Target, the DNA-binding protein G5P from Inoviridae sp.: MNLVIEFFKEDESVLIRDIPANANRGALKLYYQIAYAHTGNKFPVMFNINLEEGQPPYKAGQYSLSQESFTVGQYDRFELARRLILVPIQK

Starting nanobody (VHH): QVQLQESGGGLVQPGGSLRLSCAASGSITSNNVLGWYRQAPGKQREPVAISMSDGDLLYAEPVKGRFTISRDNAQNKVYLQMNSLKPEDTAVYYCWLRDLSTGERSWGQGTQVTVSS

Co-folded model of the target and the binder:
């Protein structure tokens, strides 16, 4: 069974996080969409997927991750890569 | 399990302010993601403001700079301060909670906000 990423209809919109400037860089604006990963737990795990500026939100439905979207972090934690490429699951 | 009850909605003129409150039946902890969604007539429910468990605050673009989410864990409440209201903000506003330890989601009953002259 492959990892499935799901978007719900109510989450077909972009959310924005402003990061203030600091001594080393200017202010940043980051773009997110609420997503859910089906990891085998009883309930899907909520996370925020990063979007590029101007990228439309994913439509509700189920998606798989490209190979570059996967990473394994410290202590064998399954982690999303910095930028994910999602592919709709074809019927 | 957790029950949510919104209050503070009403009729307000464009440019006005409202503060929505949401009371939770159980304790609000750092393991909770809290937020506000809204649903305008004939439209899909959408997120407005989300308070993530790590302290990050996310806002929908139409409300950035005008709306502020906050929480009071000691009183088991979450708030939405809405300033500079516009007619397009007219909607039913829902308090929303996700418990990261159980994965369960909870929705409030909704409170109507109407922005009209």
């Amino acid at each position: 069974m492959n990892l499935v990423i799901e978007f719900f209809k109510e989450d077909e919109s972009v959310l924005i996080r402003d990061i203030p400037a600091n001594a080393n860089r200017g202010a940043l604006k980051l773009y997110y969409q609420i997503a859910y990963a089906h990891t085998g737990n009883k309930f899907p795990v909520m996370f925020n997927i990063n979007l590029e500026e101007g990228q439309p939100p994913y439509k509700a439905g189920q998606y798989s991750l490209s190979q570059e979207s996967f990473t394994v972090g410290q202590y064998d934690r399954f982690e999303l890569a910095r930028r994910l490429i999602l592919v709709p699951i074809q019927k | 399990q957790v029950q949510l009850q919104e209050s503070g909605g009403g009729l307000v003129q464009p440019g006005g302010s409202l503060r929505l409150s949401c009371a939770a039946s159980g304790s609000i902890t750092s393991n909770n993601v809290l937020g506000w969604y809204r649903q305008a007539p004939g439209k899909q429910r959408e997120p407005v403001a989300i308070s993530m468990s790590d302290g990050d605050l996310l806002y929908a673009e139409p409300v950035k700079g005008r709306f502020t989410i906050s929480r009071d864990n000691a009183q088991n409440k979450v708030y939405l301060q809405m300033n500079s209201l516009k007619p397009e903000d007219t909607a039913v506003y829902y308090c929303w909670l996700r418990d990261l330890s159980t994965g369960e989601r909870s929705w409030g009953q909704g409170t109507q906000v109407t922005v009209s002259s």

The site spanned target strands carrying Leu15 to Asp18, Tyr32, Ile34, Tyr36, Met46 and Asn48, plus loops around Glu10 and Phe43. Both chains are numbered sequentially, without an antibody scheme. All structures and binding outcomes here were predicted rather than measured. Each round changed the reference, meaning the best design so far.

Round 1 tried V33W, I50W and Y59V, and ranked far worse, with no reliable pose. Binder Val33 and Ile50 had rested on target Met46 and Ile34, where two tryptophans may have been too bulky.

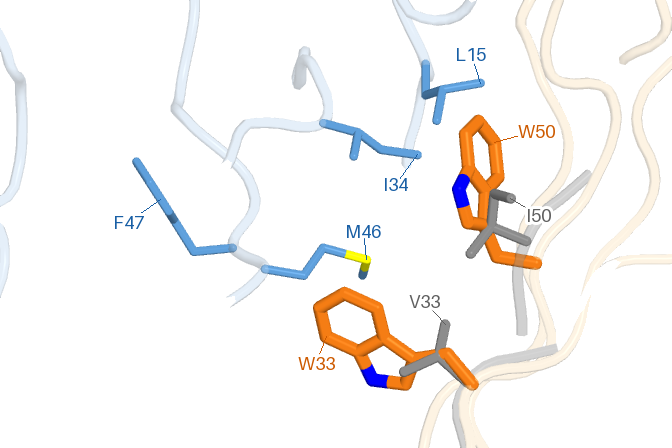
I50W and V33W overlaid on the reference pose, with old side chains gray, new ones orange and target residues, including Ile34 and Met46, blue. Throughout, dashed lines are the polar contacts of just the one model drawn; the text follows the consensus of the predictions, so the two can differ.

Round 2, E104Q in CDR3, was predicted to be harmless but no help, and was not kept. Glutamine gave up the glutamate's packing on target Phe43, and binder Arg45 lost target Glu10, suggesting that neither contact was essential.

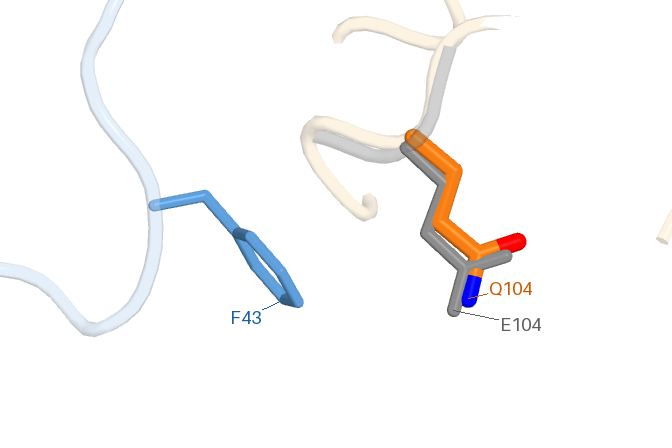
E104Q beside target Phe43.

In round 3, Y59E, R98L and G103I came out far behind in the prediction. Binder Tyr59 had made a backbone hydrogen bond with target Ile16, and binder Arg98 had engaged target Tyr36 and Pro44. The variant could not be placed reliably, so contacts identified no culprit.

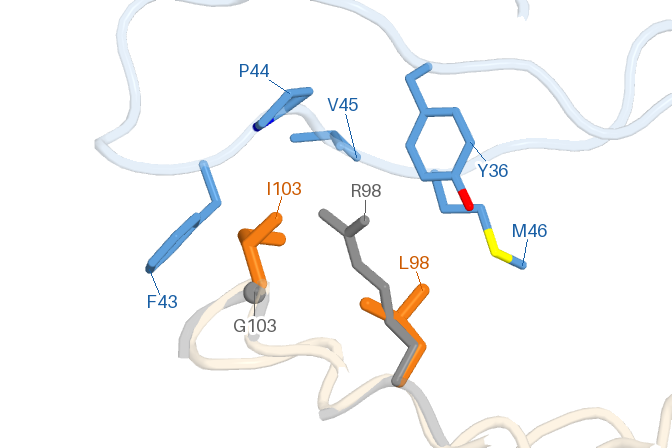
R98L and G103I overlaid near target Tyr36, Phe43 and Pro44.

Round 4 put L57F and L58G into CDR2, and predicted affinity decreased sharply, leaving the pose uncertain. Binder Leu57 had only grazed the target, whereas Leu58 lay against target Leu15, Arg17 and Tyr32. Stripping that side chain away was the likelier cost.

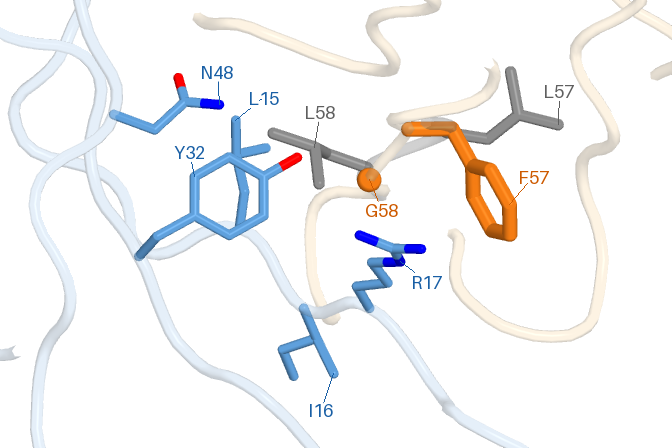
L58G and L57F near target Leu15, Arg17 and Tyr32.

Round 5 combined L58Y, Y59L and R98L, and ranked far worse. No convincing complex formed. Tyrosine may have fitted poorly where leucine had met target Leu15 and Tyr32, but the three effects could not be separated.

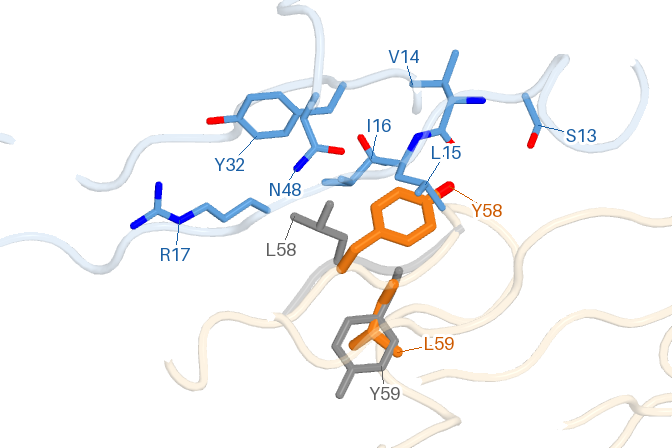
L58Y and Y59L overlaid near target Leu15, Ile16 and Tyr32.

Round 6 tested R98L alone, and the modelled interface improved, making this the reference. The arginine had packed on target Tyr36 and hydrogen-bonded to the Pro44 backbone. Leucine instead settled against target Met46, while binder Trp96 lost its contact there. A nonpolar side chain plausibly suited this hydrophobic patch better than a charged one. The result also cast suspicion on the accompanying changes in rounds 3 and 5.

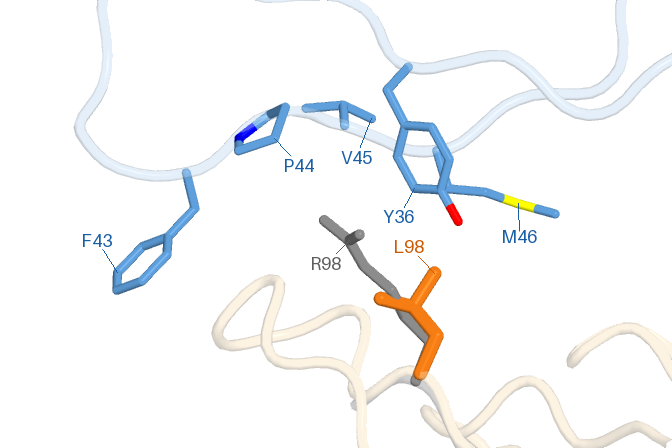
R98L among target Tyr36, Pro44 and Met46.

In round 7, the CDR3 combination L98I, T102V and R105E was predicted to be very harmful, with no dependable pose. In the reference, binder Arg105 lay against target Phe8 and Tyr36 and formed a salt bridge with Glu10. Reversing its charge probably turned that attraction into repulsion.

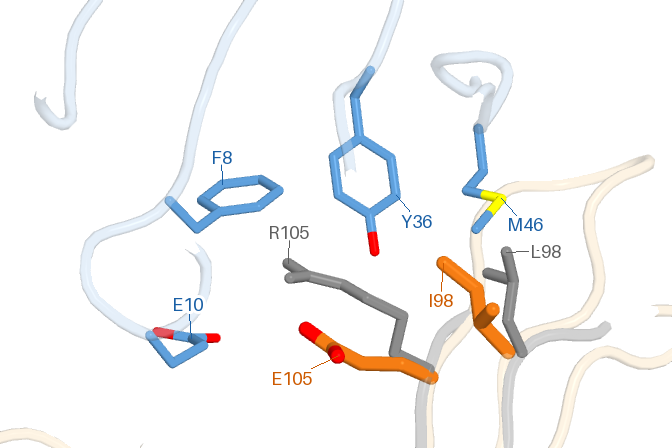
R105E and L98I overlaid near target Phe8, Glu10, Tyr36 and Met46.

With M52L, L98F and R105G in round 8, the modelled interface deteriorated badly and lost definition. Binder Met52 and Leu98 had both touched target Met46, so that packing may have been disturbed, while glycine could supply none of the arginine's side-chain contacts.

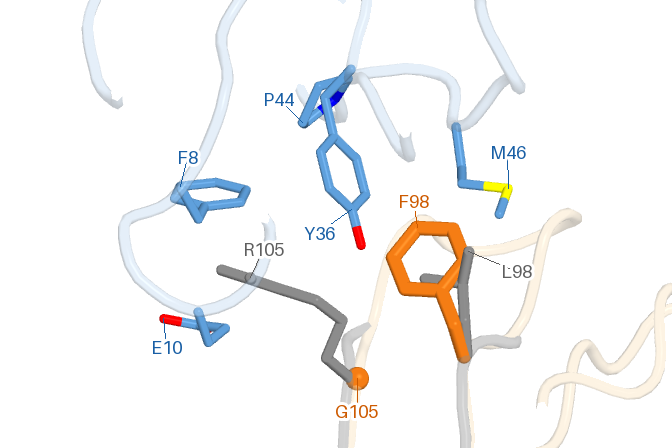
R105G and L98F overlaid near target Glu10, Tyr36 and Met46.

Round 9 brought M52N, L58M and Y59R into CDR2, and predicted affinity increased. Binder Asn52 traded packing on target Met46 and Asn48 for a hydrogen bond to Asn48, a natural pairing of amides. The flexible Met58 kept target Leu15 and Tyr32 and reached Asn48 in place of Arg17. Binder Arg59 preserved the backbone bond to target Ile16. All three were carried forward with shared credit, although binder Lys64 now sat near the like charge of target Lys29.

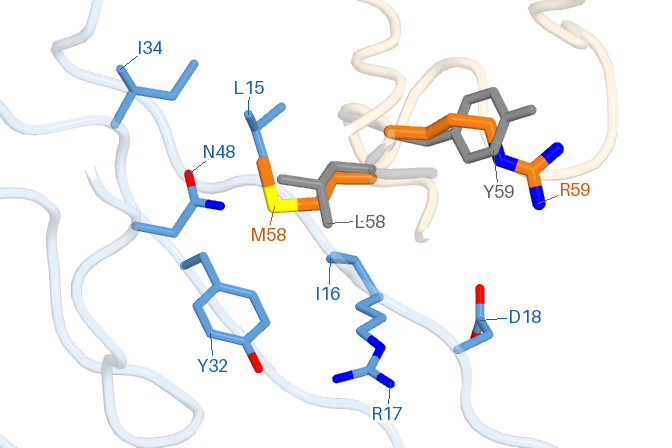
L58M and Y59R near target Leu15, Ile16, Tyr32 and Asn48.

Round 10, L98F with R105K, ranked far worse and yielded no trustworthy pose. Phenylalanine may have crowded the leucine's place against target Tyr36 and Met46. Lysine kept the positive charge but lacked arginine's flat guanidinium group, which may matter beside aromatic rings.

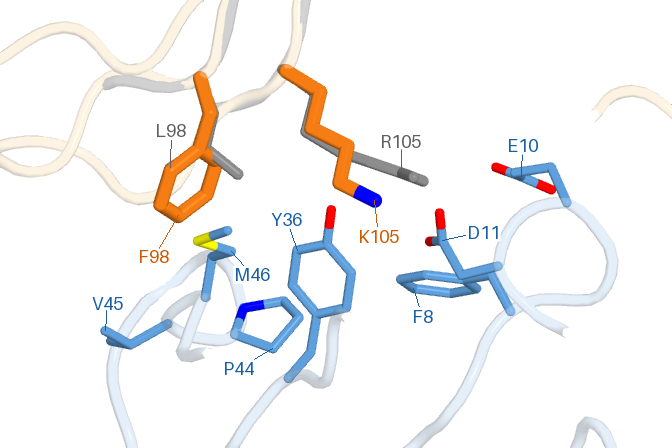
R105K and L98F overlaid near target Phe8, Glu10, Tyr36 and Met46.

E104Q and R105N, in round 11, came out far behind in the prediction, without a settled pose. Since E104Q had been harmless on the starting design, the likely cause was the loss of binder Arg105's contacts with target Phe8, Glu10 and Tyr36.

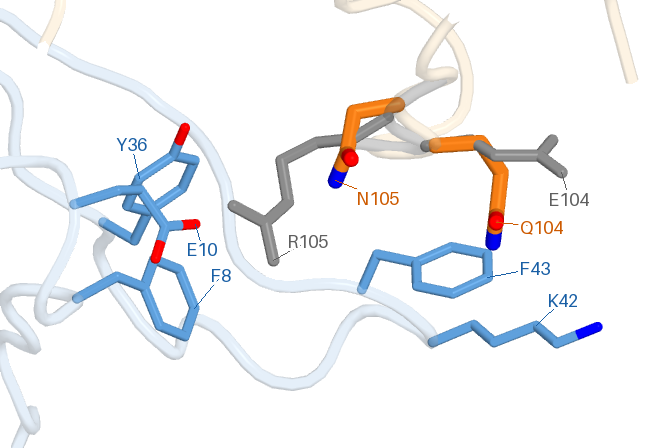
R105N and E104Q overlaid near target Glu10, Tyr36 and Phe43.

Round 12 made the single change G103R, and predicted affinity decreased steeply. The glycine had only brushed target Phe43 and Pro44, yet the variant had no reliable placement. A long, charged side chain may have been hard to accommodate against this loop.

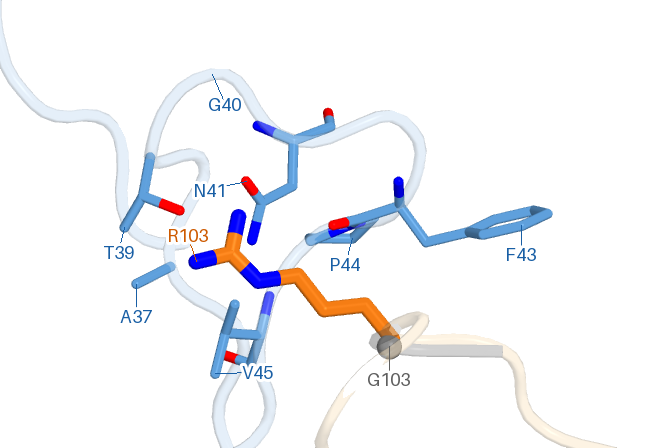
G103R overlaid near target Asn41, Phe43, Pro44 and Val45.

Round 13 paired D56F with G103N, came out ahead in the prediction and became the reference. In CDR2, Phe56 gave up the aspartate's salt bridge to target Arg17 but still packed on it and added Tyr32. In CDR3, Asn103 lay against target Phe43 and Val45. Binder Arg59 also gained packing on target Ile16, though it neared the positive Lys29, and binder Leu98 lost target Tyr36. Broader packing apparently outweighed the losses, but neither change was tested alone.

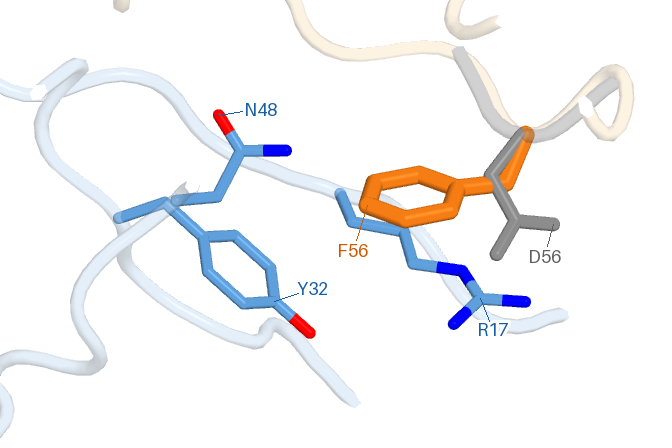
D56F beside target Arg17, Tyr32 and Asn48.

In round 14, L98I, N103A and R105Q together were predicted to be very harmful. No clear pose remained. Alanine offered less surface to target Phe43 and Val45, glutamine could not form the salt bridge to Glu10, and isoleucine presented a different shape to Met46. Any of these could have contributed.

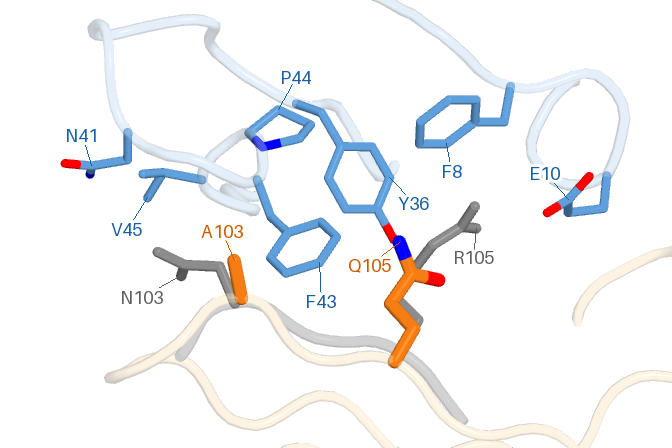
N103A and R105Q overlaid near target Glu10, Tyr36, Phe43 and Val45.

Round 15, R59Y with N103L, ranked worse. Binder Tyr59 retained the backbone bond to target Ile16 but lost the arginine's packing there and its salt bridge to Asp18, both of which binder Lys64 took up. Binder Leu103 kept target Phe43 and Val45 and added Asn41. With so much preserved, the contacts did not clearly explain the decline.

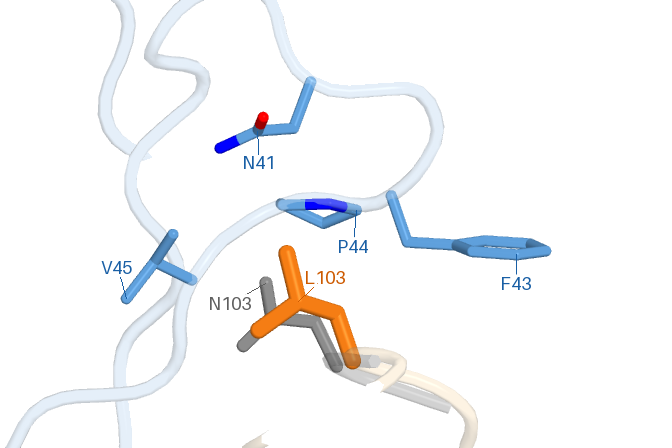
N103L beside target Asn41, Phe43 and Val45.

Under I50P and E104K in round 16, the modelled interface deteriorated severely and could no longer be located with confidence. Binder Ile50 had packed on target Ile34, and proline may have distorted the backbone there. Lysine also reversed a charge next to target Phe43.

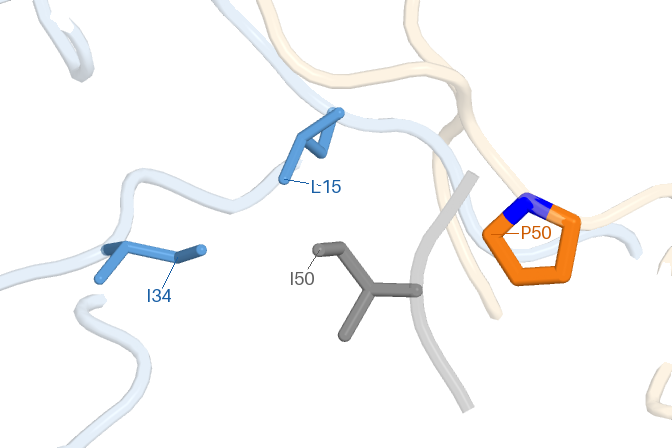
I50P overlaid near target Leu15 and Ile34.

Round 17 introduced N103P and R105H, which ranked far worse and left the docking uncertain. Proline may have constrained CDR3 where asparagine had met target Phe43 and Val45. Histidine, shorter than arginine and mostly neutral, was probably a poor partner for target Glu10.

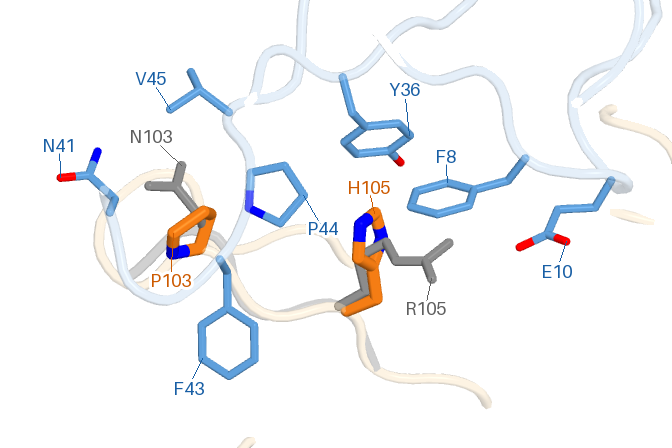
R105H and N103P overlaid near target Glu10, Tyr36, Phe43 and Val45.

With L57T and R105I in round 18, predicted affinity decreased greatly, and no firm pose emerged. Binder Leu57 had made little contact, so suspicion again fell on losing the arginine's salt bridge and aromatic packing.

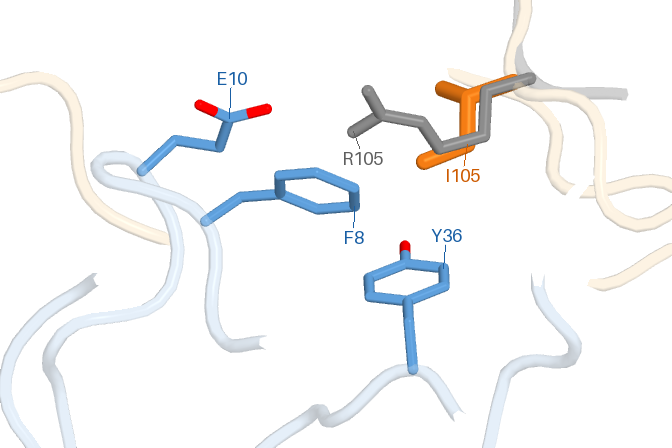
R105I overlaid near target Phe8, Glu10 and Tyr36.

Round 19, W96Y with N103D, finished far behind in the prediction, lacking a credible pose. Aspartate may have placed an unfavorable charge against target Phe43 and Val45. Binder Trp96 had only skimmed target Tyr36, but might have supported the shape of CDR3.

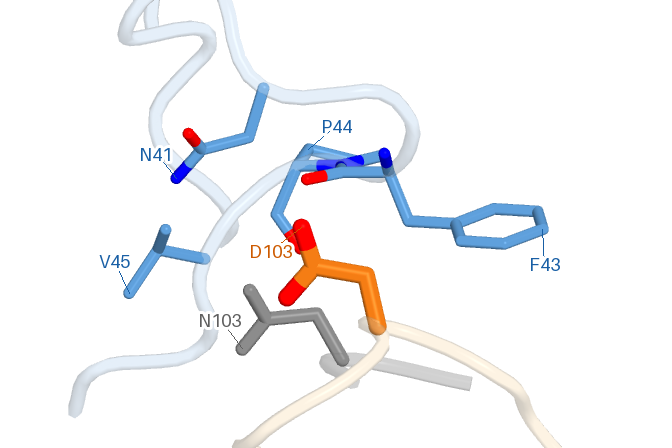
N103D overlaid near target Asn41, Phe43 and Val45.

The best design was that of round 13, carrying M52N, D56F, L58M, Y59R, R98L and G103N. It ranked far better than the start and had a confidently predicted interface.

Final sequence: QVQLQESGGGLVQPGGSLRLSCAASGSITSNNVLGWYRQAPGKQREPVAISNSDGFLMRAEPVKGRFTISRDNAQNKVYLQMNSLKPEDTAVYYCWLLDLSTNERSWGQGTQVTVSS

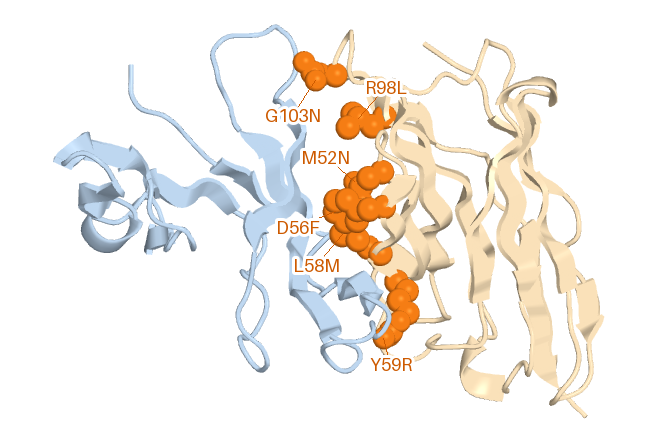
The whole final complex, with the target pale blue, the binder pale orange and side chains that differ from the start as orange spheres.

Against this target, the predictions favored a CDR2 running along the Leu15 to Asp18 strand. That meant an aromatic residue at binder position 56 for target Arg17 and Tyr32, an aliphatic one or methionine at 58 for Leu15 and Tyr32, and an amide at 52 for Asn48. Arginine at 59 combined the backbone bond to target Ile16 with a salt bridge to Asp18. These preferences all came from grouped changes.

In CDR3, they favored leucine at 98 against target Met46, the only gain isolated to one change, a modest neutral side chain at 103 against Phe43 and Val45, and arginine at 105 for Phe8, Glu10 and Tyr36. Every variant replacing binder Arg105 ranked far worse, though each carried other changes. The predictions also argued against arginine at 103 and, less directly, against tryptophan at 33 or 50, proline at 50 or 103, glycine at 58 and aspartate at 103.